The target is a putative nucleotidyltransferase with an HDIG domain from Deinococcus, and the sequence shown may be one domain of it.

Target sequence: MSMGEDDLAQAHLRFVERLAADQRTSELREAELRVLGLALEARDRETKGHTDRVAALATQMAQTMCWSPSQTRALRWGAYLHDIGKIAIPDAVLLKPGPLDADEWAVMRGHVEEGMKFASVLGFLPETALDVVRDHHERWNGQGYPAGKAGREISLAGRVFTLCDVYDALTSARPYKAAWSPEAALREIAAQAGKHFDPVLAGVLVELLHDGGGPAHWASLS

Starting minibinder: SADTLTLEEIAALLRKDDSPIAKLALRIVETAMANPPARSERTVKTFQEIFRELKAVARRFFGQ

Modelled complex:
Amino acid sequence: MSMGEDDLAQAHLRFVERLAADQRTSELREAELRVLGLALEARDRETKGHTDRVAALATQMAQTMCWSPSQTRALRWGAYLHDIGKIAIPDAVLLKPGPLDADEWAVMRGHVEEGMKFASVLGFLPETALDVVRDHHERWNGQGYPAGKAGREISLAGRVFTLCDVYDALTSARPYKAAWSPEAALREIAAQAGKHFDPVLAGVLVELLHDGGGPAHWASLS
Amino acid sequence: SADTLTLEEIAALLRKDDSPIAKLALRIVETAMANPPARSERTVKTFQEIFRELKAVARRFFGQ
Repeated sequence: MSMGEDDLAQAHLRFVERLAADQRTSELREAELRVLGLALEARDRETKGHTDRVAALATQMAQTMCWSPSQTRALRWGAYLHDIGKIAIPDAVLLKPGPLDADEWAVMRGHVEEGMKFASVLGFLPETALDVVRDHHERWNGQGYPAGKAGREISLAGRVFTLCDVYDALTSARPYKAAWSPEAALREIAAQAGKHFDPVLAGVLVELLHDGGGPAHWASLS
Repeated sequence: SADTLTLEEIAALLRKDDSPIAKLALRIVETAMANPPARSERTVKTFQEIFRELKAVARRFFGQ
């Protein structure tokens, strides 16, 4: 099959128009997902801005790791949705001012599975976004939930997101907790490498936020 | 406006919208409606905010 100059020009125009429509669709979807994330954040006593900060930090991590723009966007969308299942958690558990007992923890842990049920309603979510929702409470040492995945059984997106989520939690002030310095938070992340966190990715985050080595540094951590 | 809507009214409005985000928001509202402890004033306010903000997004992308 061959194309004349006019046919080629029309094909190019249709391609450009399709790219613009796809971009608008992606922007709309992100704005909608962010609305959900911010509203749920306000309900559950997270510090204001937590979801946006974690999404931004996860974006920085993905860019440092040379993820494509579409994979980076998918990670960001997962960050907006990661706690969507908390809508099913009663206020008495979600907002309890003290520690949760065993029964209350069982209720709270259920938000991951409820979140997957909700996220599955969206036909457009890339697997990377679903991986964040599914895995964001798994721990590298297998002591997390809901599946108790260990090591590389945890999705890459889940391992990246967990670091960003915990860093923001440590560095954010809450009613019963003063914010840690960035340095103290990074020391804790390094101390939990190989336990809570993927040790290679913990190193990437530490280097990113210490303004330390460059790309050559994590090329040596493989 | 959205600040006075009940969960039942929000669900009814969401059912008229075929967008993927409206389907997700509807599933979430229906889950809250089926679970009376999750029907707290805080949960109602959360859904009023979600509905209001989704309309604002729609106006930004499709409205005048």

All structures and effects on binding described here are computed predictions, not measurements.

The first variant carries T46V, in binder helix 3, and is predicted to boost binding over the starting design. Valine sits against target A39 and R43, as threonine did. Elsewhere, binder T31 now meets target A88, and binder F61 rests against target R24 and hydrogen-bonds to it through the backbone. Valine keeps threonine's branched shape but trades a hydroxyl for a methyl, which probably suits the alanine and the hydrocarbon stem of the arginine. This variant becomes the incumbent, the design on which further swaps are made.

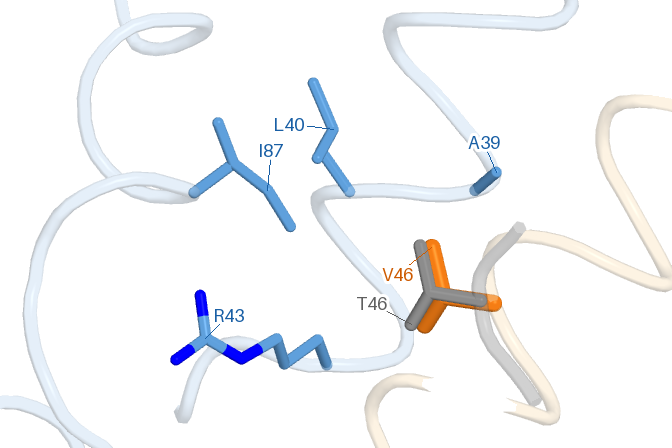
T46V beside target A39, L40, R43 and I87, with the old side chain in gray, the new one in orange and target residues in blue. Each close-up shows one of several predicted models, with close polar atoms joined by dashes; the text goes by what most predictions agree on, which may be fewer bonds.

L54Y, farther along helix 3, is strongly disfavored by the calculation. Leucine lies against target E32 and V35, whereas tyrosine keeps only E32. Other contacts shift too: binder I28 takes over target L36 from binder I21, and binder F61 leaves target R24 for A31. The larger, stiffer ring seems to fit poorly against this target helix. L54 stays.

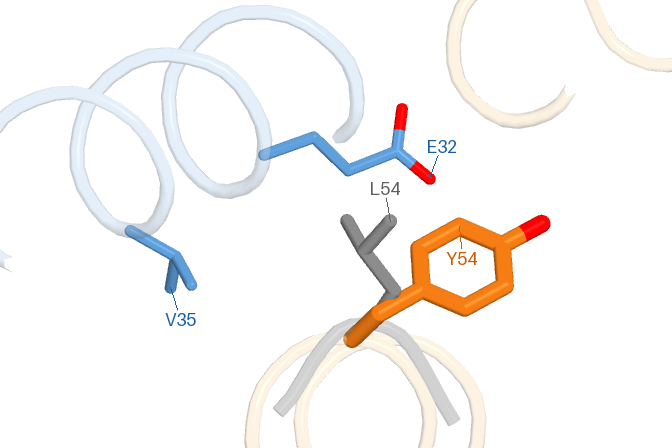
L54Y with target E32 and V35.

Together, D18P and E49R are favored over the incumbent. Binder position 18, in a loop, has no lasting contact with the target in either form. In helix 3, E49 only grazed target A39, while R49 lies against target L38 and A39. Arginine's longer stem may cover this nonpolar patch better, and proline may stiffen the loop, but their contributions cannot be separated. Both swaps are carried forward.

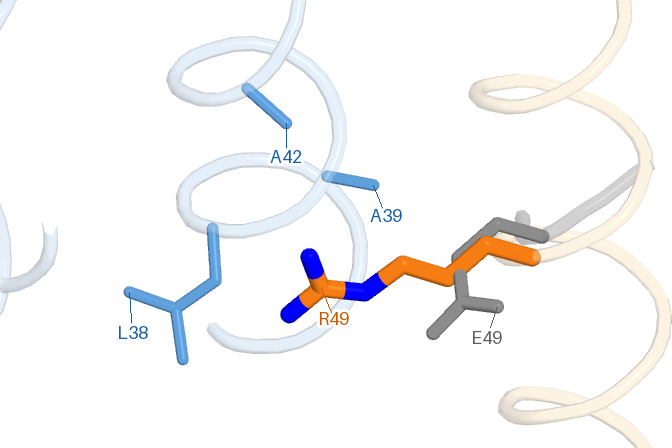
E49R near target L38, A39 and A42.

P37K leaves predicted binding about where it was. In the loop between binder helices 2 and 3, proline and lysine alike only brush target D91. The added positive charge forms no salt bridge with that aspartate in the model, and the swap is not kept.

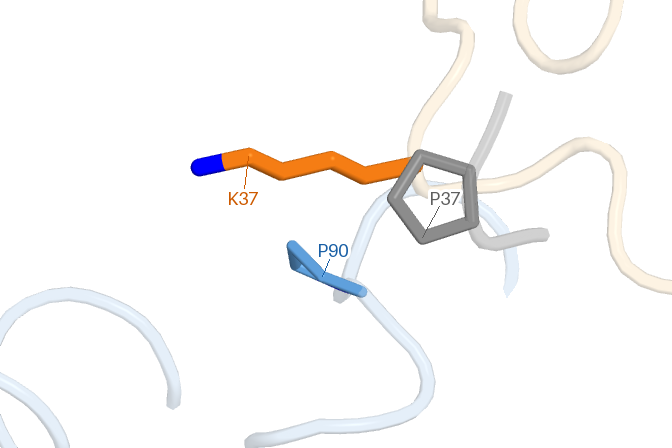
P37K next to target P90.

F61V, near the end of helix 3, is predicted to diminish binding. The incumbent's phenylalanine covers target E27 and L28, while valine touches target R24 and L28. At the other end of the helix, binder R42 loses target L95. A short side chain probably cannot replace the broad surface of the ring, and the incumbent keeps F61.

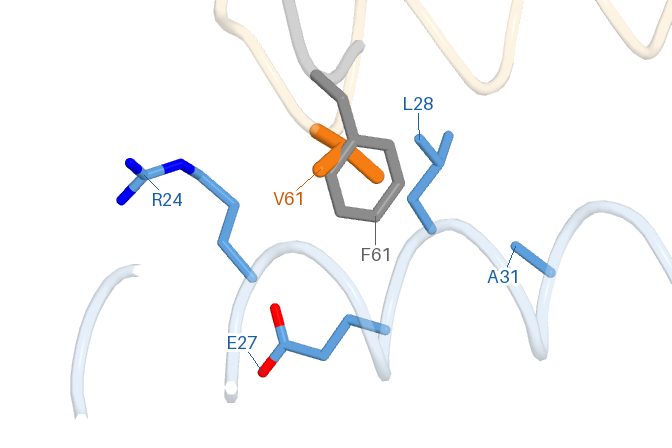
F61V among target R24, E27, L28 and A31.

The calculation heavily disfavors I50Q. From the middle of helix 3, isoleucine presses against target L36 and A39. With glutamine there, the binder cannot be placed reliably on the target, so there are no new contacts to interpret. A likely cause is the cost of burying a polar amide against side chains that offer it no hydrogen bonds. The swap is dropped.

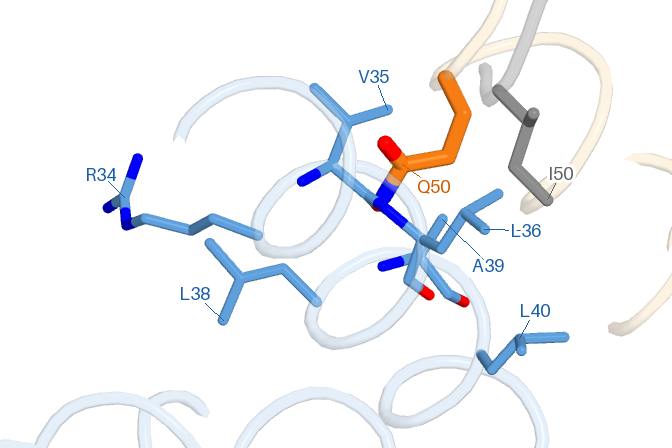
I50Q laid onto the incumbent's pose, with target R34, V35, L36, L38, A39 and L40.

A38L, in the binder loop before helix 3, is predicted to boost binding. Alanine made no persistent contact, but leucine reaches target A88, I89 and P90, where a helix runs into a loop. Binder T31 gives up target A88, and binder V46 loses a contact with target L40. The newly covered hydrophobic patch appears to outweigh those losses, and this variant becomes the incumbent.

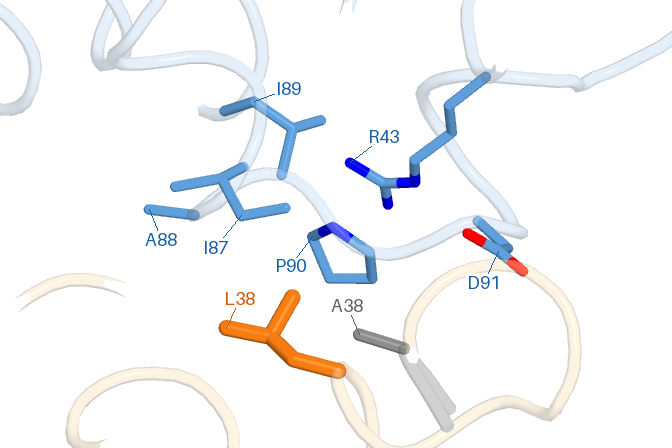
A38L with target R43, I87, A88, I89, P90 and D91.

With R27Y, in helix 2, the calculation shows no real preference. Tyrosine lies on target F118 and V121 as arginine did, and also reaches target K117. The ring can apparently stand in for arginine's stem, though the added contact brings no clear gain. The incumbent retains R27.

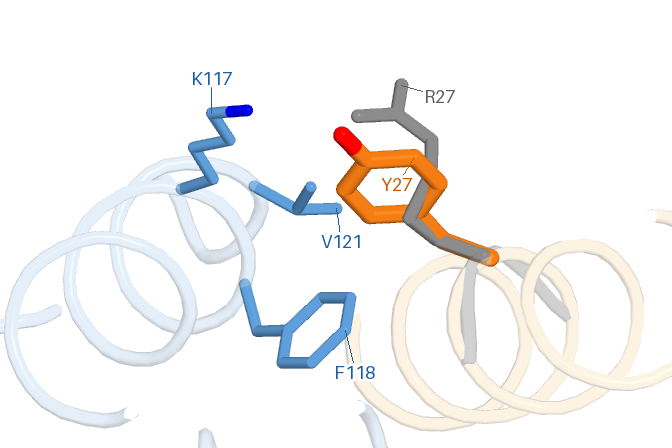
R27Y beside target K117, F118 and V121.

Pairing L54N with V57I is predicted to diminish binding sharply. In the incumbent, L54 contacts target E32 and V35, and V57, a helical turn away, contacts target A31. The variant yields no trustworthy arrangement of the complex. Short, polar asparagine may fail to cover target V35, or isoleucine may crowd target A31, but neither swap is tested alone. Both are discarded.

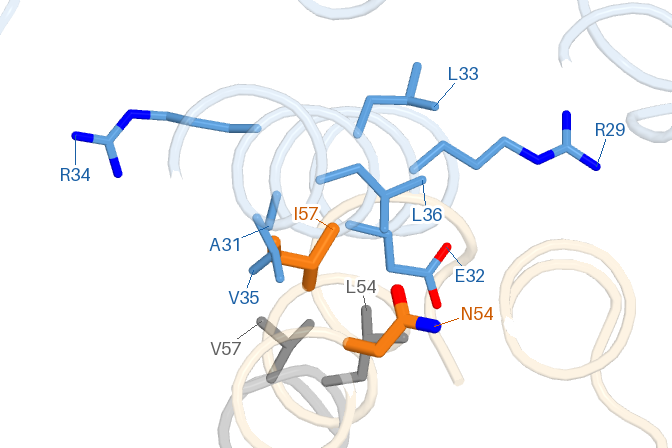
L54N and V57I laid onto the incumbent's pose, with target R29 and A31 through L36.

The combination of P37V and V57D is strongly disfavored by the calculation. Binder P37 touches target P90 in the current incumbent, and valine does the same. D57, however, only skims target L28, A31, E32 and V35, where V57 sat against A31. A gained contact between binder R49 and target L38 does not make up the difference. A carboxylate among nonpolar side chains and near target E32 is the more plausible culprit, although the pair leaves this unproven. Neither swap is kept.

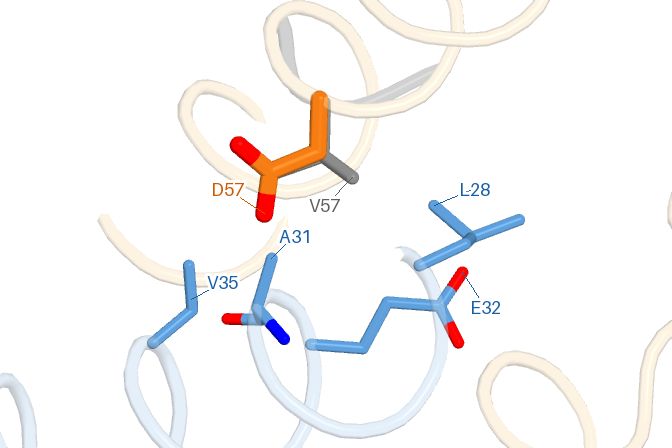
V57D among target L28, A31, E32 and V35.

L54R diminishes predicted binding. Arginine forms a salt bridge with target E32 but abandons leucine's contact with target V35, while binder I21 picks up target L33, L122 and F124. Tyrosine also lost V35, which suggests that a close aliphatic fit there matters more than pairing with the nearby charge. The salt bridge may be why arginine costs less than tyrosine. The incumbent stands.

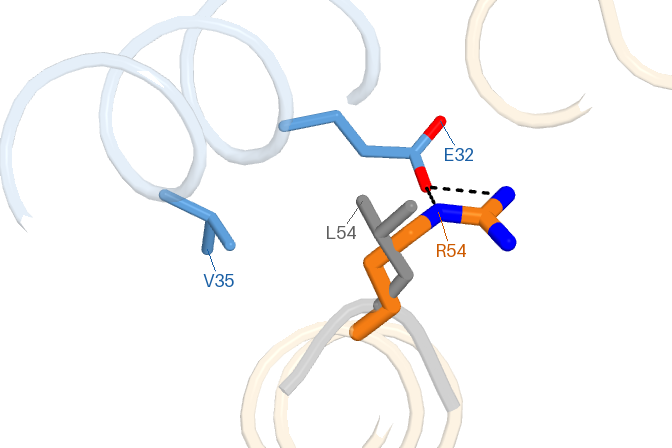
L54R with target E32 and V35.

R42L, at the start of helix 3, is predicted to diminish binding greatly. Binder R42 hydrogen-bonds to the backbone of target R43 and lies along target R43 and L95. The leucine variant has no dependable placement on the target. Leucine has neither arginine's reach nor its side-chain hydrogen-bond donors, so the swap probably removes a polar anchor. R42 remains.

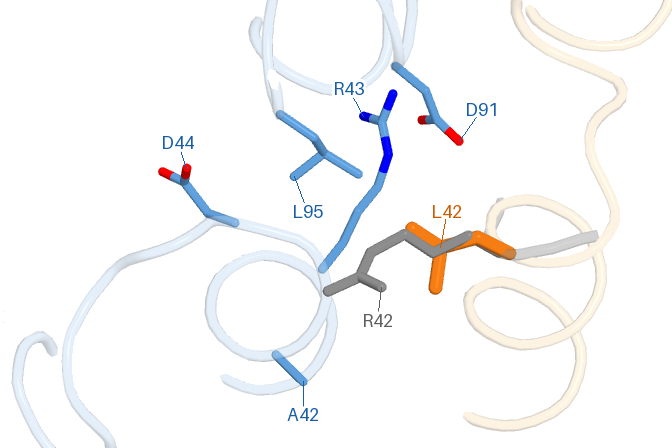
R42L laid onto the incumbent's pose, with target A42, R43, D44, D91 and L95.

L38I with F47I is neither favored nor disfavored by the calculation. In the binder loop, I38 keeps target A88 but lets go of I89 and P90. In helix 3, I47 has no stable contact, where F47 met target I87. Binder P20 gains target L122. The contacts do not explain why these losses cost so little, and the incumbent is unchanged.

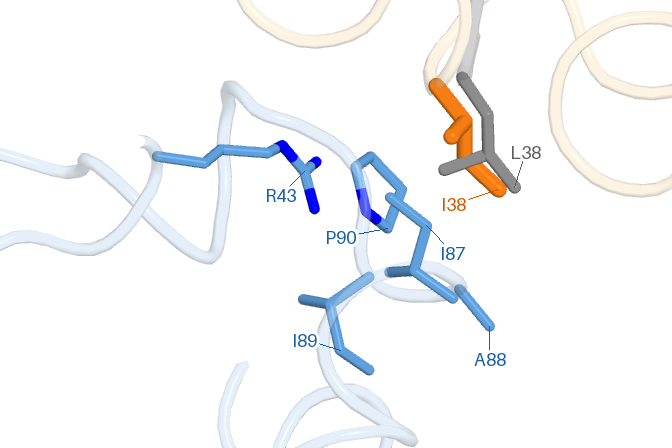
L38I near target R43, I87, A88, I89 and P90.

Predicted binding also holds roughly level with R27A and F62N. Binder A27 scarcely reaches target F118 and V121, which arginine covered. At the end of helix 3, N62 gives up phenylalanine's contact with target L28 and just brushes target R24. Binder F61 gains target A31, while binder L24 loses target V121. Positions 27 and 62 appear tolerant, unless the effects offset each other. Neither swap is adopted.

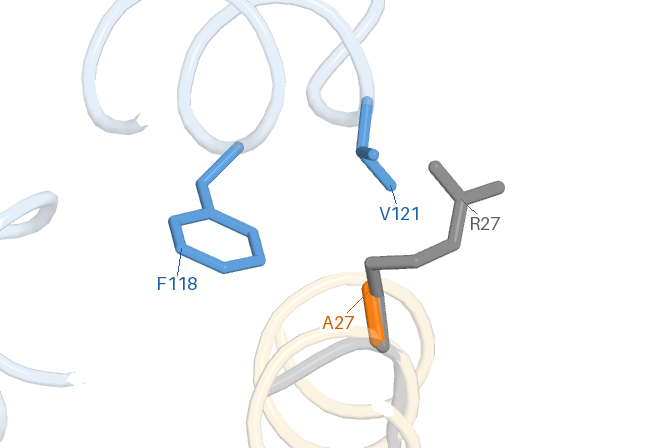
R27A beside target F118 and V121.

R60I makes little difference to the calculation. Late in helix 3, arginine has only a glancing contact with target A31, and isoleucine has no consistent partner. The position probably lies too far toward the edge of the interface to matter, and R60 stays.

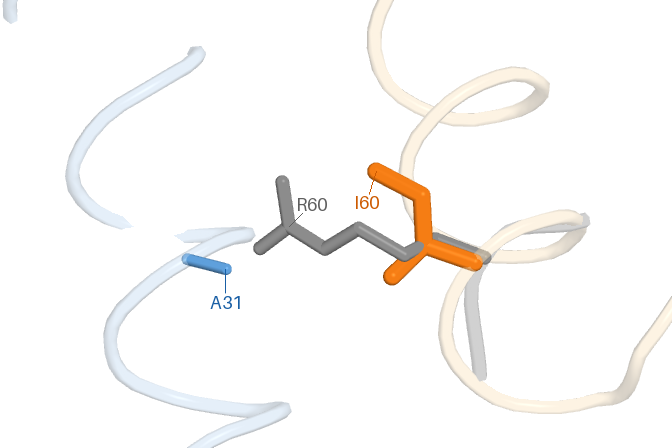
R60I with target A31.

I21H, in helix 2, is disfavored by a wide margin in the calculation. Isoleucine nestles against target E32 and L36. Histidine leaves L36, touches target R29, E32, L122 and F124, and hydrogen-bonds to E32. Binder P20 and F61 also gain target L122 and A31, respectively. These additions seem a poor exchange for an aliphatic side chain seated on target L36, and the swap is rejected.

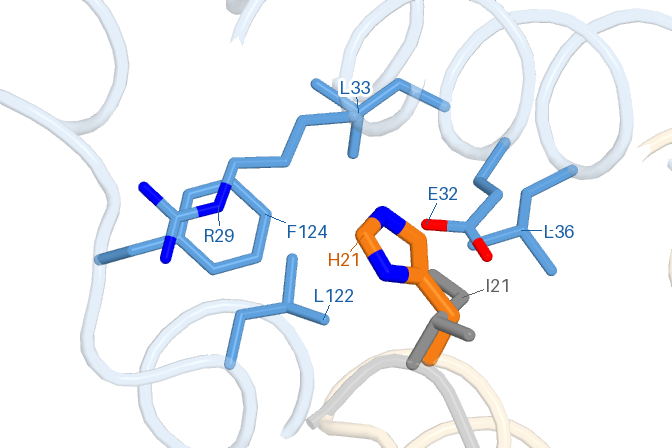
I21H among target R29, E32, L33, L36, L122 and F124.

The best design overall carries D18P, A38L, T46V and E49R. The calculation favors it strongly over the start and models its interface with confidence.

Final sequence: SADTLTLEEIAALLRKDPSPIAKLALRIVETAMANPPLRSERTVKVFQRIFRELKAVARRFFGQ

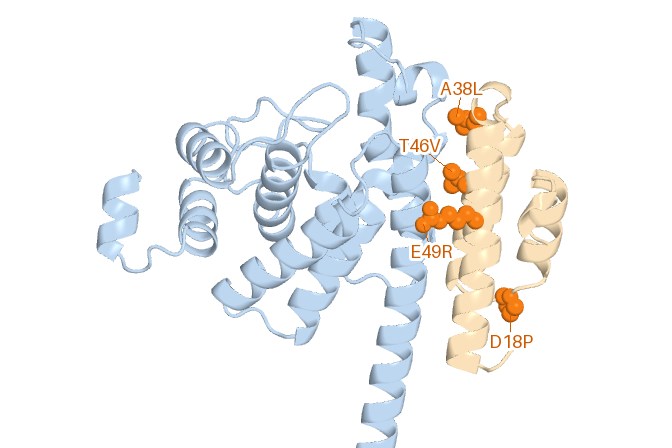
The whole final complex, with the target in pale blue, the binder in pale orange and side chains that differ from the start as orange spheres.

Against this target, the predictions favor a largely hydrophobic face built from binder helices 2 and 3. On helix 2, aliphatic I21, L24 and I28 together cover target L36, I84, I87 and F118, although L24 and I28 are never varied. On helix 3, they favor valine over threonine at 46, against target A39 and R43, followed by aliphatic I50, L54 and probably V57 along the target helix from A39 back to A31. Aromatic F61 is preferred to valine over target E27 and L28. In the connecting loop, position 38 benefits from a hydrophobic side chain larger than alanine, directed at target A88 through P90.

The modelled interface also has a polar end. Binder R42 is best kept, with its hydrogen bond to the backbone of target R43, and the untested binder S40 and T43 hydrogen-bond to target D91 and R43, respectively. Binder P18 and R49 are supported only as a pair. Binder positions 27, 37, 47, 60 and 62 each accept at least one swap, alone or in combination, with little predicted change.

The predictions argue against glutamine at binder position 50, histidine at 21, tyrosine or arginine at 54 and leucine at 42, and less certainly against asparagine at 54 and aspartate at 57. At 21 and 54, they favor keeping the nonpolar fit over trading it for a hydrogen bond or salt bridge to target E32.